Mutating a minibinder against a Flavobacterium DinB-like protein

The target was a DinB-like domain-containing protein from Flavobacterium.

Target sequence: MDITFDITLSSRNNLLAILDTHSLEQLNEIPIGFSNNLIWNVAHVIVVQQMLLYHLSGLPMVIPDELVSRYKRGTRPEKNCTVEELVQIKEFLFSTLEHTKNDFMDGVFENYNAFTTTSGFTVKNVHDAARFNIFHEGVHMGIILQLKKRV

Starting binder sequence: QPRPGDRLYDLIDAFRKGAGDAEALADDFVANATPAEFDQLQIYLLDQSGENEEAPRALLDAVLRRLRQ

Predicted structure:
């Protein structure tokens, strides 16, 4: 499990760097040809990690319901992210990972509600979910790298 | 102003609500979609969060078949 955390930590550091190297206006900009913005993709990564690992384990997520409803799959930016919300998102980048690390160490994850991806791969347990999450964070980093060229 | 993802999600919602068959909706999407809208389809296929929504598989298959031609 340690390499999975190392890769995810690297992902979260790269996401923080995106937040720290762009203005709030740039983070909120939806460039022509895109459905969302830099901040949506960063927050989306946080939300999906919590859904894959906690929600599907029947456990409470450690992020606000409003963050989930705003940034889960199928949503799009409707209001600008505020400076207060940005501070909160920066904190969640690492607190969600640290919380998950501790919960794996403490044996918190017992049951998992398996799901099958659109391509037919089945995520059967929380360990597979953590591995799939690495892939998913990479997809959104790729999107971010294209978005940032336009802001 | 419309965004590339807007048409894809509207299409998916329309299919789920029975507003057309998969082949007709796929014809319309492929005939009118921009490159950015095709990118959003690819992202939709990759962006899985464990929500066990039944994918509109007939629609997605119909679109993908047309794109391979």
């Amino acid at each position: 499990m340690d390499i999975t955390f190392d890769i995810t930590l690297s992902s979260r550091n790269n996401l923080l760097a995106i937040l720290d190297t762009h203005s709030l206006e740039q983070l909120n900009e939806i460039p022509i040809g895109f459905s969302n913005n830099l901040i949506w993709n960063v927050a989306h990564v946080i939300v999906v990690q919590q859904m894959l690992l906690y929600h599907l384990s029947g456990l409470p997520m450690v992020i606000p319901d409003e963050l989930v409803s705003r940034y889960k799959r199928g949503t799009r930016p409707e209001k600008n992210c505020t400076v207060e919300e940005l501070v909160q998102i920066k904190e969640f980048l690492f607190s969600t990972l640290e919380h998950t690390k501790n919960d794996f160490m403490d044996g918190v994850f017992e049951n998992y509600n398996a799901f099958t991806t659109t391509s037919g791969f089945t995520v059967k347990n929380v360990h597979d979910a953590a591995r799939f999450n690495i892939f998913h964070e990479g997809v959104h980093m790729g999107i971010i790298l294209q978005l940032k060229k336009r802001v | 102003q419309p965004r590339p993802g807007d048409r894809l999600y509207d299409l998916i919602d329309a299919f789920r609500k029975g507003a057309g068959d998969a082949e007709a909706l796929a014809d319309d999407f492929v005939a009118n979609a921009t490159p950015a809208e095709f990118d959003q389809l690819q992202i939709y296929l990759l962006d899985q969060s464990g929500e066990n929504e039944e994918a509109p598989r007939a629609l997605l298959d119909a679109v993908l078949r047309r794109l391979r031609q």

All structures and mutational effects described here were computed rather than measured.

The first design was Tyr44→Trp + Asp47→Tyr. The binder's Tyr44, in helix 3, lay against target Arg73, and its loop residue Asp47 hydrogen-bonded to target His44 and His136. Both also bonded to Arg73 through their backbones. The prediction flagged a possible affinity loss, and the starting binder remained the running best. No reliable bound arrangement emerged. A bulky ring probably suited the histidines less well than a small carboxylate, although either mutation could have been responsible.

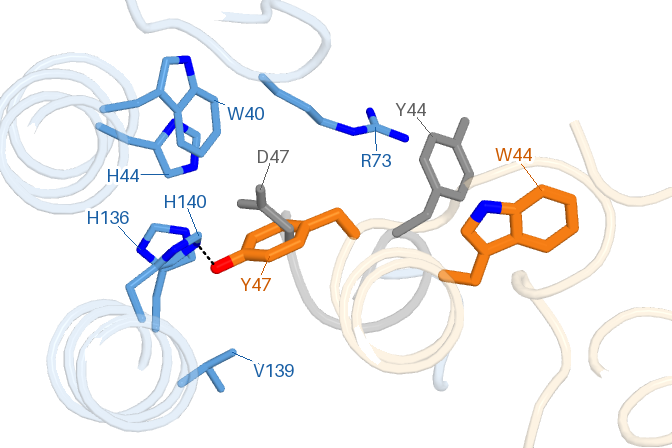
Asp47→Tyr and Tyr44→Trp near target His44, Arg73 and His136, with old side chains gray, new ones orange and target residues blue. The close-ups each come from a single predicted structure, whose polar contacts are dashed; the text follows the consensus of the predictions, so the two can differ.

In Tyr9→Glu + Gly50→Ser, the original tyrosine in helix 1 rested on target Gly74, while the loop glycine grazed target Leu52, Leu56 and Phe115. The variant's predicted affinity decreased, and its placement on the target was uncertain. Losing an aromatic surface or restricting a flexible loop could each account for this.

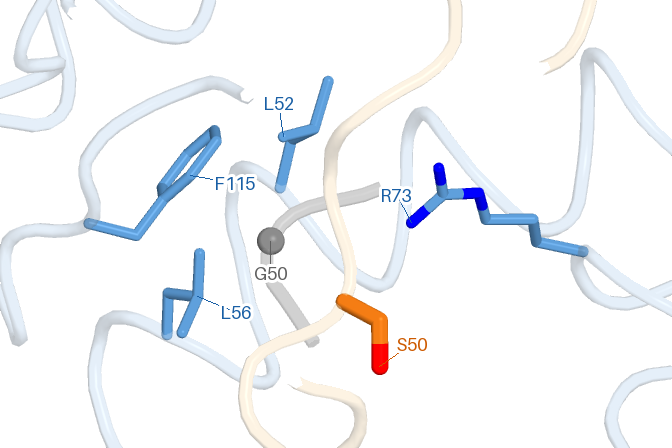
Gly50→Ser laid onto the earlier pose, with target Leu52, Leu56, Arg73 and Phe115.

Arg57→Gln replaced a helix 4 residue that had no consistent contact with the target. In the model, this left the strength of the interaction essentially alone, and the mutation was not kept. Gln57 only brushed target Thr118, suggesting that the position contributed little in this arrangement.

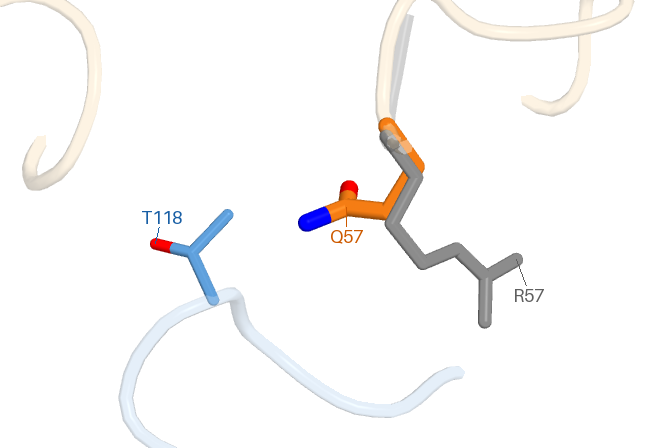
Arg57→Gln near target Thr118, with the old binder laid onto the new pose.

Gly50→Asn returned to the glycine at the edge of target Leu52, Leu56 and Phe115. The modelled interaction lost strength against the running best, and no dependable pose was found. Here the loss belonged to a single mutation. Glycine takes up little room and permits unusual backbone angles, so a polar side chain may have crowded this hydrophobic patch or altered the loop.

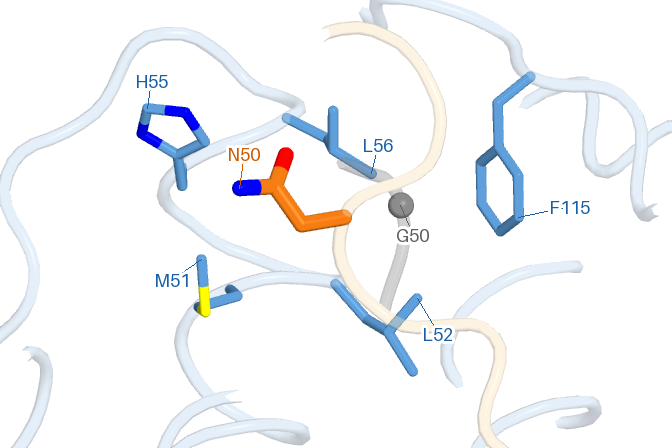
Gly50→Asn with target Met51, Leu52, Leu56 and Phe115.

Next came Arg3→Gly + Ile43→Phe. Near the binder's N-terminus, Arg3 touched target Ile30, Ser35 and Arg76, despite sharing the last one's charge, and hydrogen-bonded to the backbones of target Ser35 and Pro77. Ile43, in helix 3, met target Ile143. The pair was predicted to reduce affinity, with no convincing complex. Glycine could not supply the arginine's side-chain bonds, and phenylalanine may have been too large, but the two effects could not be separated.

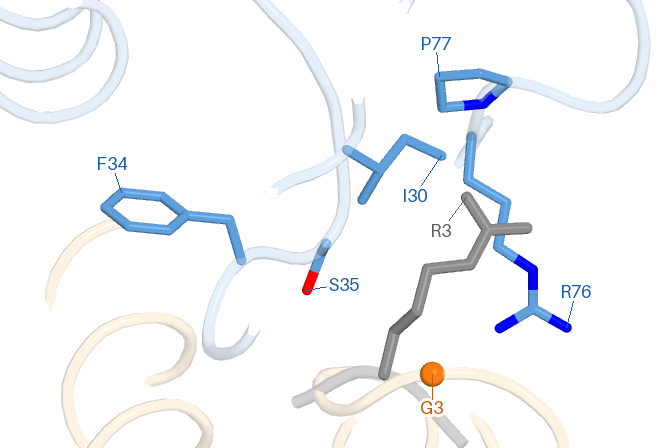
Arg3→Gly laid onto the earlier pose, with target Ile30, Ser35, Arg76 and Pro77.

Leu45→Ile + Glu53→Lys changed a helix 3 leucine that skimmed target Thr118 and a helix 4 glutamate that formed a salt bridge with target Arg73. The forecast was little or no effect on affinity, so the starting binder stayed. Ile45 settled against Thr118 and made backbone hydrogen bonds with target Ser119, while Lys53 found no lasting partner. Either the new contacts offset the lost bridge, or the bridge had been worth little.

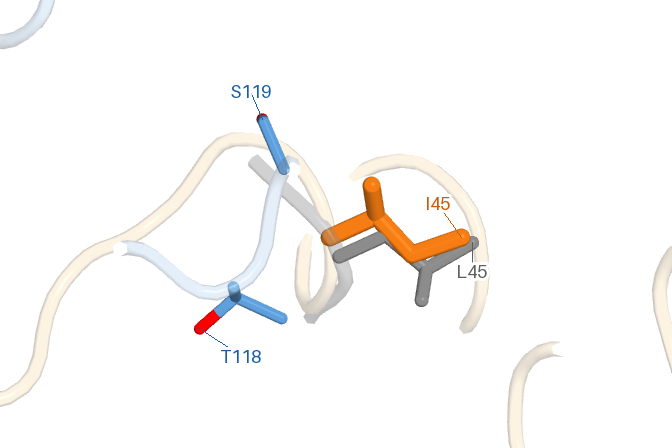
Leu45→Ile with target Thr118 and Ser119.

Asp47→Pro replaced only the aspartate that bonded to target His44, His136 and Arg73. Computed affinity fell, and the binder could not be placed with confidence. Proline has neither a carboxylate to accept hydrogen bonds from the histidines nor a backbone NH, and it constrains the chain. Lost bonds and a distorted loop were both plausible causes.

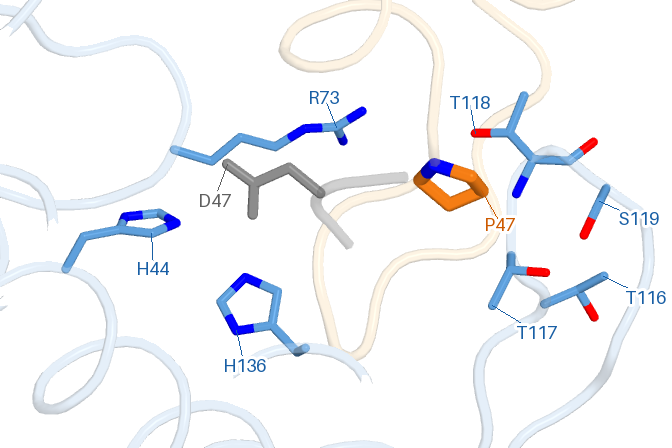
Asp47→Pro laid onto the earlier pose, with target His44, Arg73, Thr118 and His136.

Asp6→Ala removed a helix 1 carboxylate that lay against target Arg76 and formed a salt bridge with it. The mutation was expected to weaken the interaction, and it yielded no well-defined complex. Since nothing else was changed, this charge pair probably helped to hold the binder's N-terminal region on the target loop.

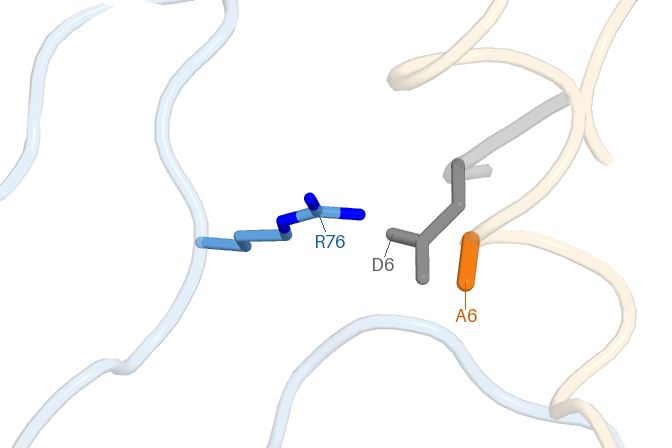
Asp6→Ala with target Arg76.

Tyr44→Gln + Gly50→Asn altered the ring lying on target Arg73 together with the glycine beside target Leu52, Leu56 and Phe115. The predicted interaction was weaker than that of the running best, and the pose was unresolved. Gly50→Asn had already done this alone, so the design revealed little about position 44.

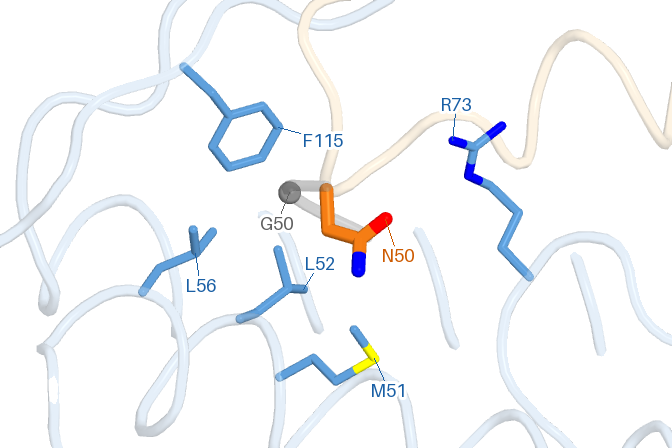
Gly50→Asn with target Met51, Leu52, Arg73 and Phe115.

Glu53→Ser changed only the glutamate paired with target Arg73. It was affinity-neutral in the prediction and was not adopted. Ser53 made no persistent contact, and no other contacts appeared in compensation. Together with the lysine variant, this suggested that the bridge was dispensable, unlike the one made by binder Asp6. Salt bridges vary in value, partly because charged groups must give up water to form them.

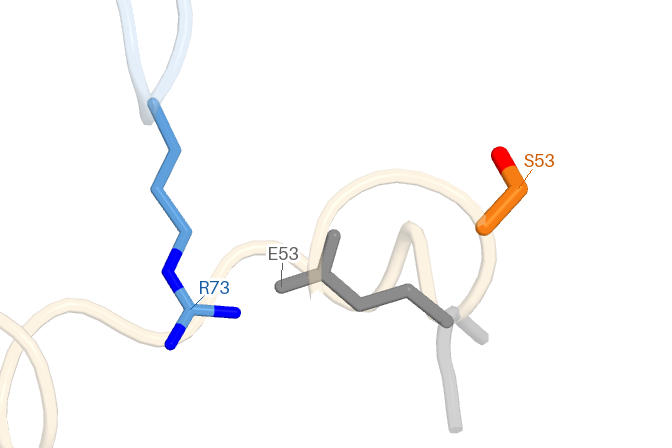
Glu53→Ser with target Arg73.

Pro4→Leu + Gln48→Thr involved two loop residues. Pro4 sat on target Gly33 and Phe34, while Gln48 touched target Thr117, Thr118 and Phe132 and hydrogen-bonded to Thr118. No appreciable affinity change was predicted, and the running best stood. Leu4 kept the proline's partners and reached target Ser35. Thr48 lost the hydrogen bond but lay against target Leu52 and Phe132, and binder Glu51 gained a salt bridge with target Lys72. Gains and losses apparently balanced.

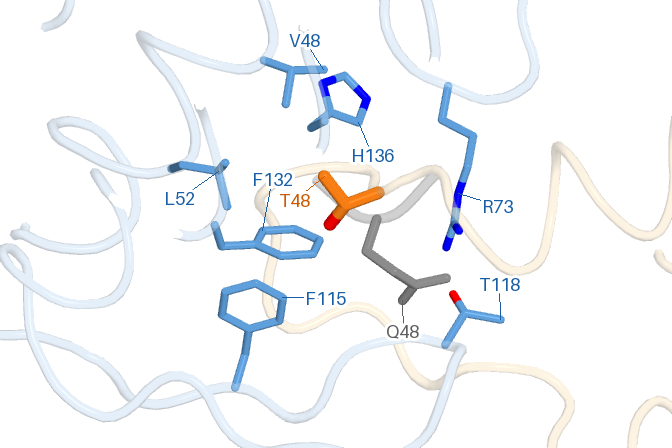
Gln48→Thr with target Leu52, Arg73, Thr118 and Phe132.

Pro4→Leu + Tyr44→Thr again replaced the proline on target Gly33 and Phe34, now along with the tyrosine on target Arg73. Modelled affinity decreased, and no trustworthy pose remained. Because Leu4 had been tolerated in the previous design, suspicion fell on Thr44. A short, branched residue offers arginine no broad face to lie against and is also less favorable in a helix.

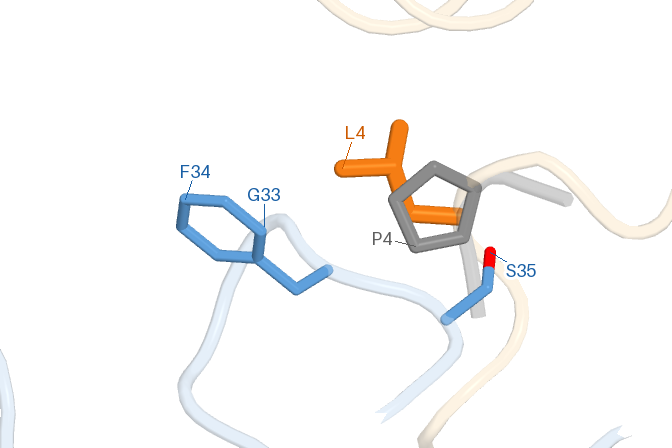
Pro4→Leu with target Gly33, Phe34 and Ser35.

In Gln40→Asn + Ser49→Phe, the helix 3 glutamine had hydrogen-bonded to target Ser35, and the loop serine had nestled against target Val48. The calculation indicated a weaker interaction, without a settled binding position. Asparagine may have been too short to reach Ser35, or phenylalanine too large for the serine's space.

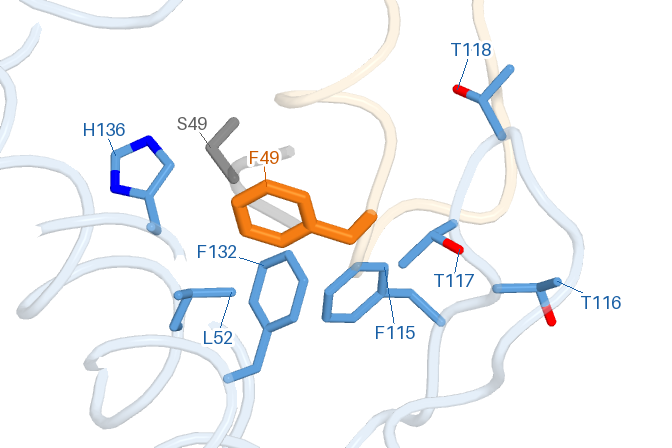
Ser49→Phe laid onto the earlier pose, with target Leu52, Phe115, Phe132 and His136.

Ala36→Ser + Gln48→Asn changed a helix 3 alanine just within reach of target Gly33 and the glutamine contacting target Thr117, Thr118 and Phe132. The interaction was predicted to keep about the strength of the running best, and neither mutation was retained. Ser36 remained peripheral. Asn48 preserved the glutamine's contacts and added a hydrogen bond to the Thr118 backbone, so a shorter amide seemed to fit without offering a clear advantage.

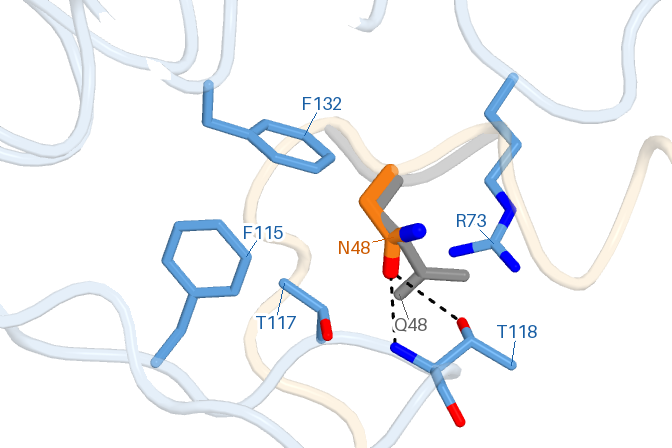
Gln48→Asn with target Arg73, Thr117, Thr118 and Phe132.

Leu46→Ile + Asp47→Thr replaced the helix 3 leucine lying on target Phe135 and Val139 and the aspartate bonded to target His44 and His136. The change was computed to reduce affinity and left the complex poorly defined. Isoleucine may have fitted less well, but this was also the third unfavorable design lacking Asp47. That tyrosine, proline and threonine all accompanied losses pointed toward a need for the carboxylate.

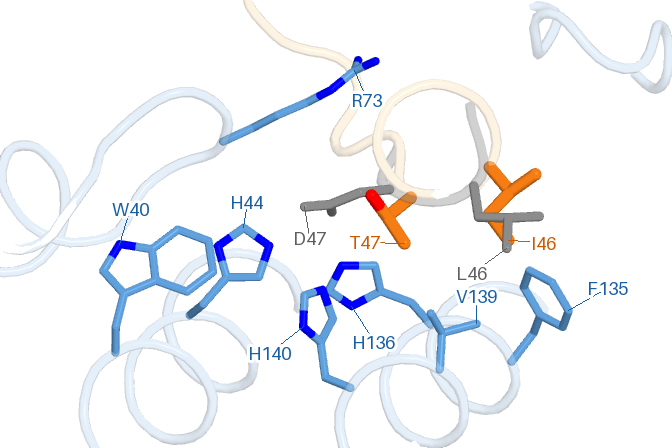
Asp47→Thr and Leu46→Ile with target His44, Phe135, His136 and Val139.

Gln48→Asp placed a negative charge where glutamine had met target Thr117, Thr118 and Phe132. The prediction flagged a possible affinity gain, and this design became the running best. Asp48 hydrogen-bonded to the side chain and backbone of Thr118, still touched Thr117 and Phe132, and formed a salt bridge with target Arg73. Binder Tyr44 and Ala55 also reached Thr118, and binder Ser49 reached target Met51. The similarly sized asparagine had produced much the same contacts without the bridge, and neither it nor threonine had accompanied a gain. Charge was therefore the likeliest explanation.

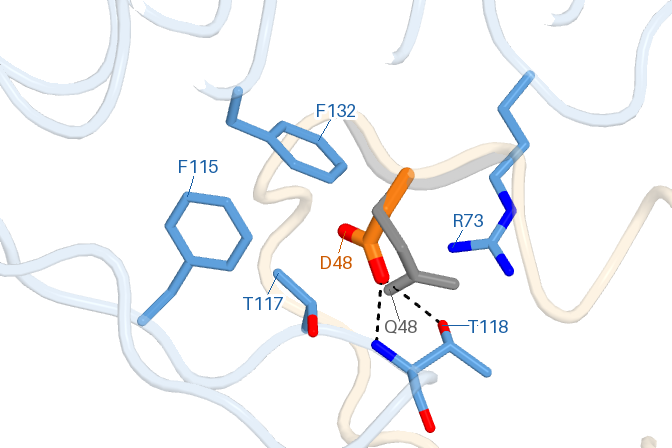
Gln48→Asp with target Arg73, Thr117, Thr118 and Phe132.

Gly5→Phe + Pro56→Thr was built on the Asp48 design. Gly5, in the N-terminal loop, made a backbone hydrogen bond to target Ser35, while Pro56, in helix 4, had no regular target partner. Predicted affinity decreased, and both mutations were dropped. Phe5 kept the backbone bond and lay on target Ile32 and Gly33, and Thr56 stayed clear of the target. However, binder Tyr44 and Ala55 lost contact with target Thr118, and binder Leu45 lost a backbone bond to target Ser119. Replacing the proline may have disturbed this side of the interface, though the phenylalanine could also have contributed.

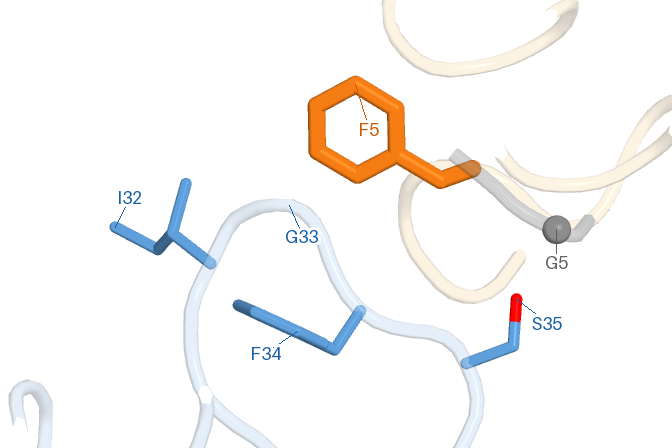
Gly5→Phe with target Ile32, Gly33, Phe34 and Ser35, the old binder laid onto the new pose.

Gly5→Phe + Gly20→Pro, also built on the Asp48 design, changed the glycine bonded to target Ser35 and a loop glycine with no stable target contact. The modelled interaction was greatly strengthened, and both mutations were kept. The binder shifted on the target, with Phe5 covering target Gly33, Phe34 and Ser35. Binder Arg3 left Ser35 and formed a salt bridge with target Glu78, binder Pro4 bonded through its backbone to target Arg76, and binder Tyr9 hydrogen-bonded to Ser35. Pro20 remained away from the target, so contacts did not explain its role, although it may have stiffened its loop. Since Phe5 had also appeared in a weaker design and neither mutation was tested alone, the gain could be credited only to the pair.

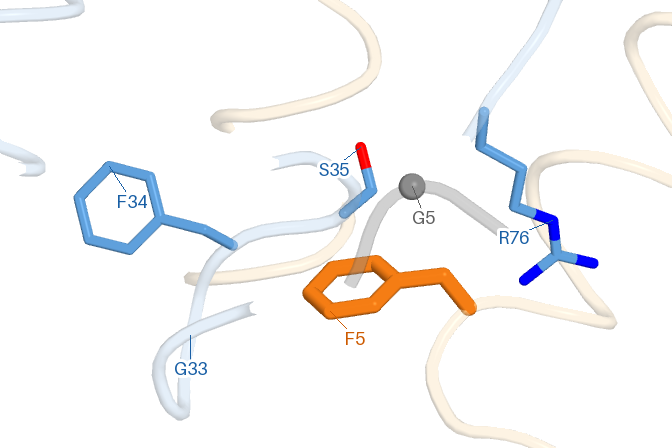
Gly5→Phe with target Gly33, Phe34, Ser35 and Arg76, the old binder laid onto the new pose.

The best design overall thus carried Gly5→Phe + Gly20→Pro + Gln48→Asp. It had a confidently modelled interface and was predicted to bind far better than the starting binder.

Final binder sequence: QPRPFDRLYDLIDAFRKGAPDAEALADDFVANATPAEFDQLQIYLLDDSGENEEAPRALLDAVLRRLRQ

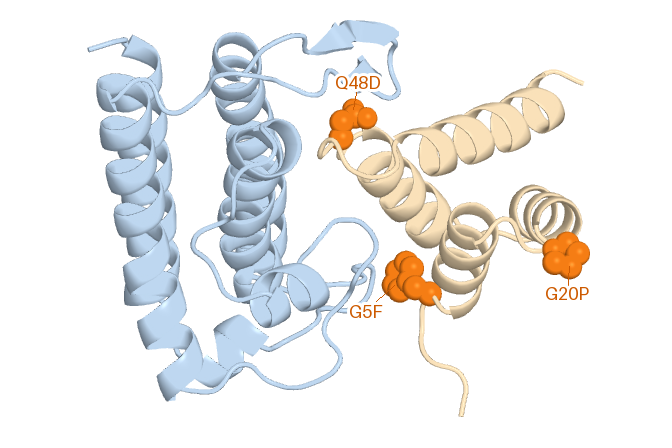
The whole final complex, with the target pale blue, the binder pale orange and the side chains that differ from the start as orange spheres.

The predictions favored a binder with short acidic side chains at the center of its interface. In the final model, binder Asp47 bonded to target His44, His136 and His140, while Asp48 paired with target Arg73 and bonded to target Thr118. Another acid, binder Asp6, held target Arg76. Around these, the predictions were consistent with keeping binder Tyr44 against Arg73, a hydrophobic Ile43 against target Ile143, Gln40 within reach of target Ser35 and a small residue at binder position 49, although none of these was tested alone. The target's Gly33 to Ser35 loop favorably accommodated an aromatic residue at binder position 5 when proline occupied position 20, with binder Arg3 then reaching target Glu78.

The changes to avoid, by the same predictions, were removing the carboxylate at binder position 6 or 47 and putting a polar side chain on binder Gly50. Binder positions 53 and 57 tolerated substitution in the starting design, though both contacted the target in the final model and might be less forgiving there.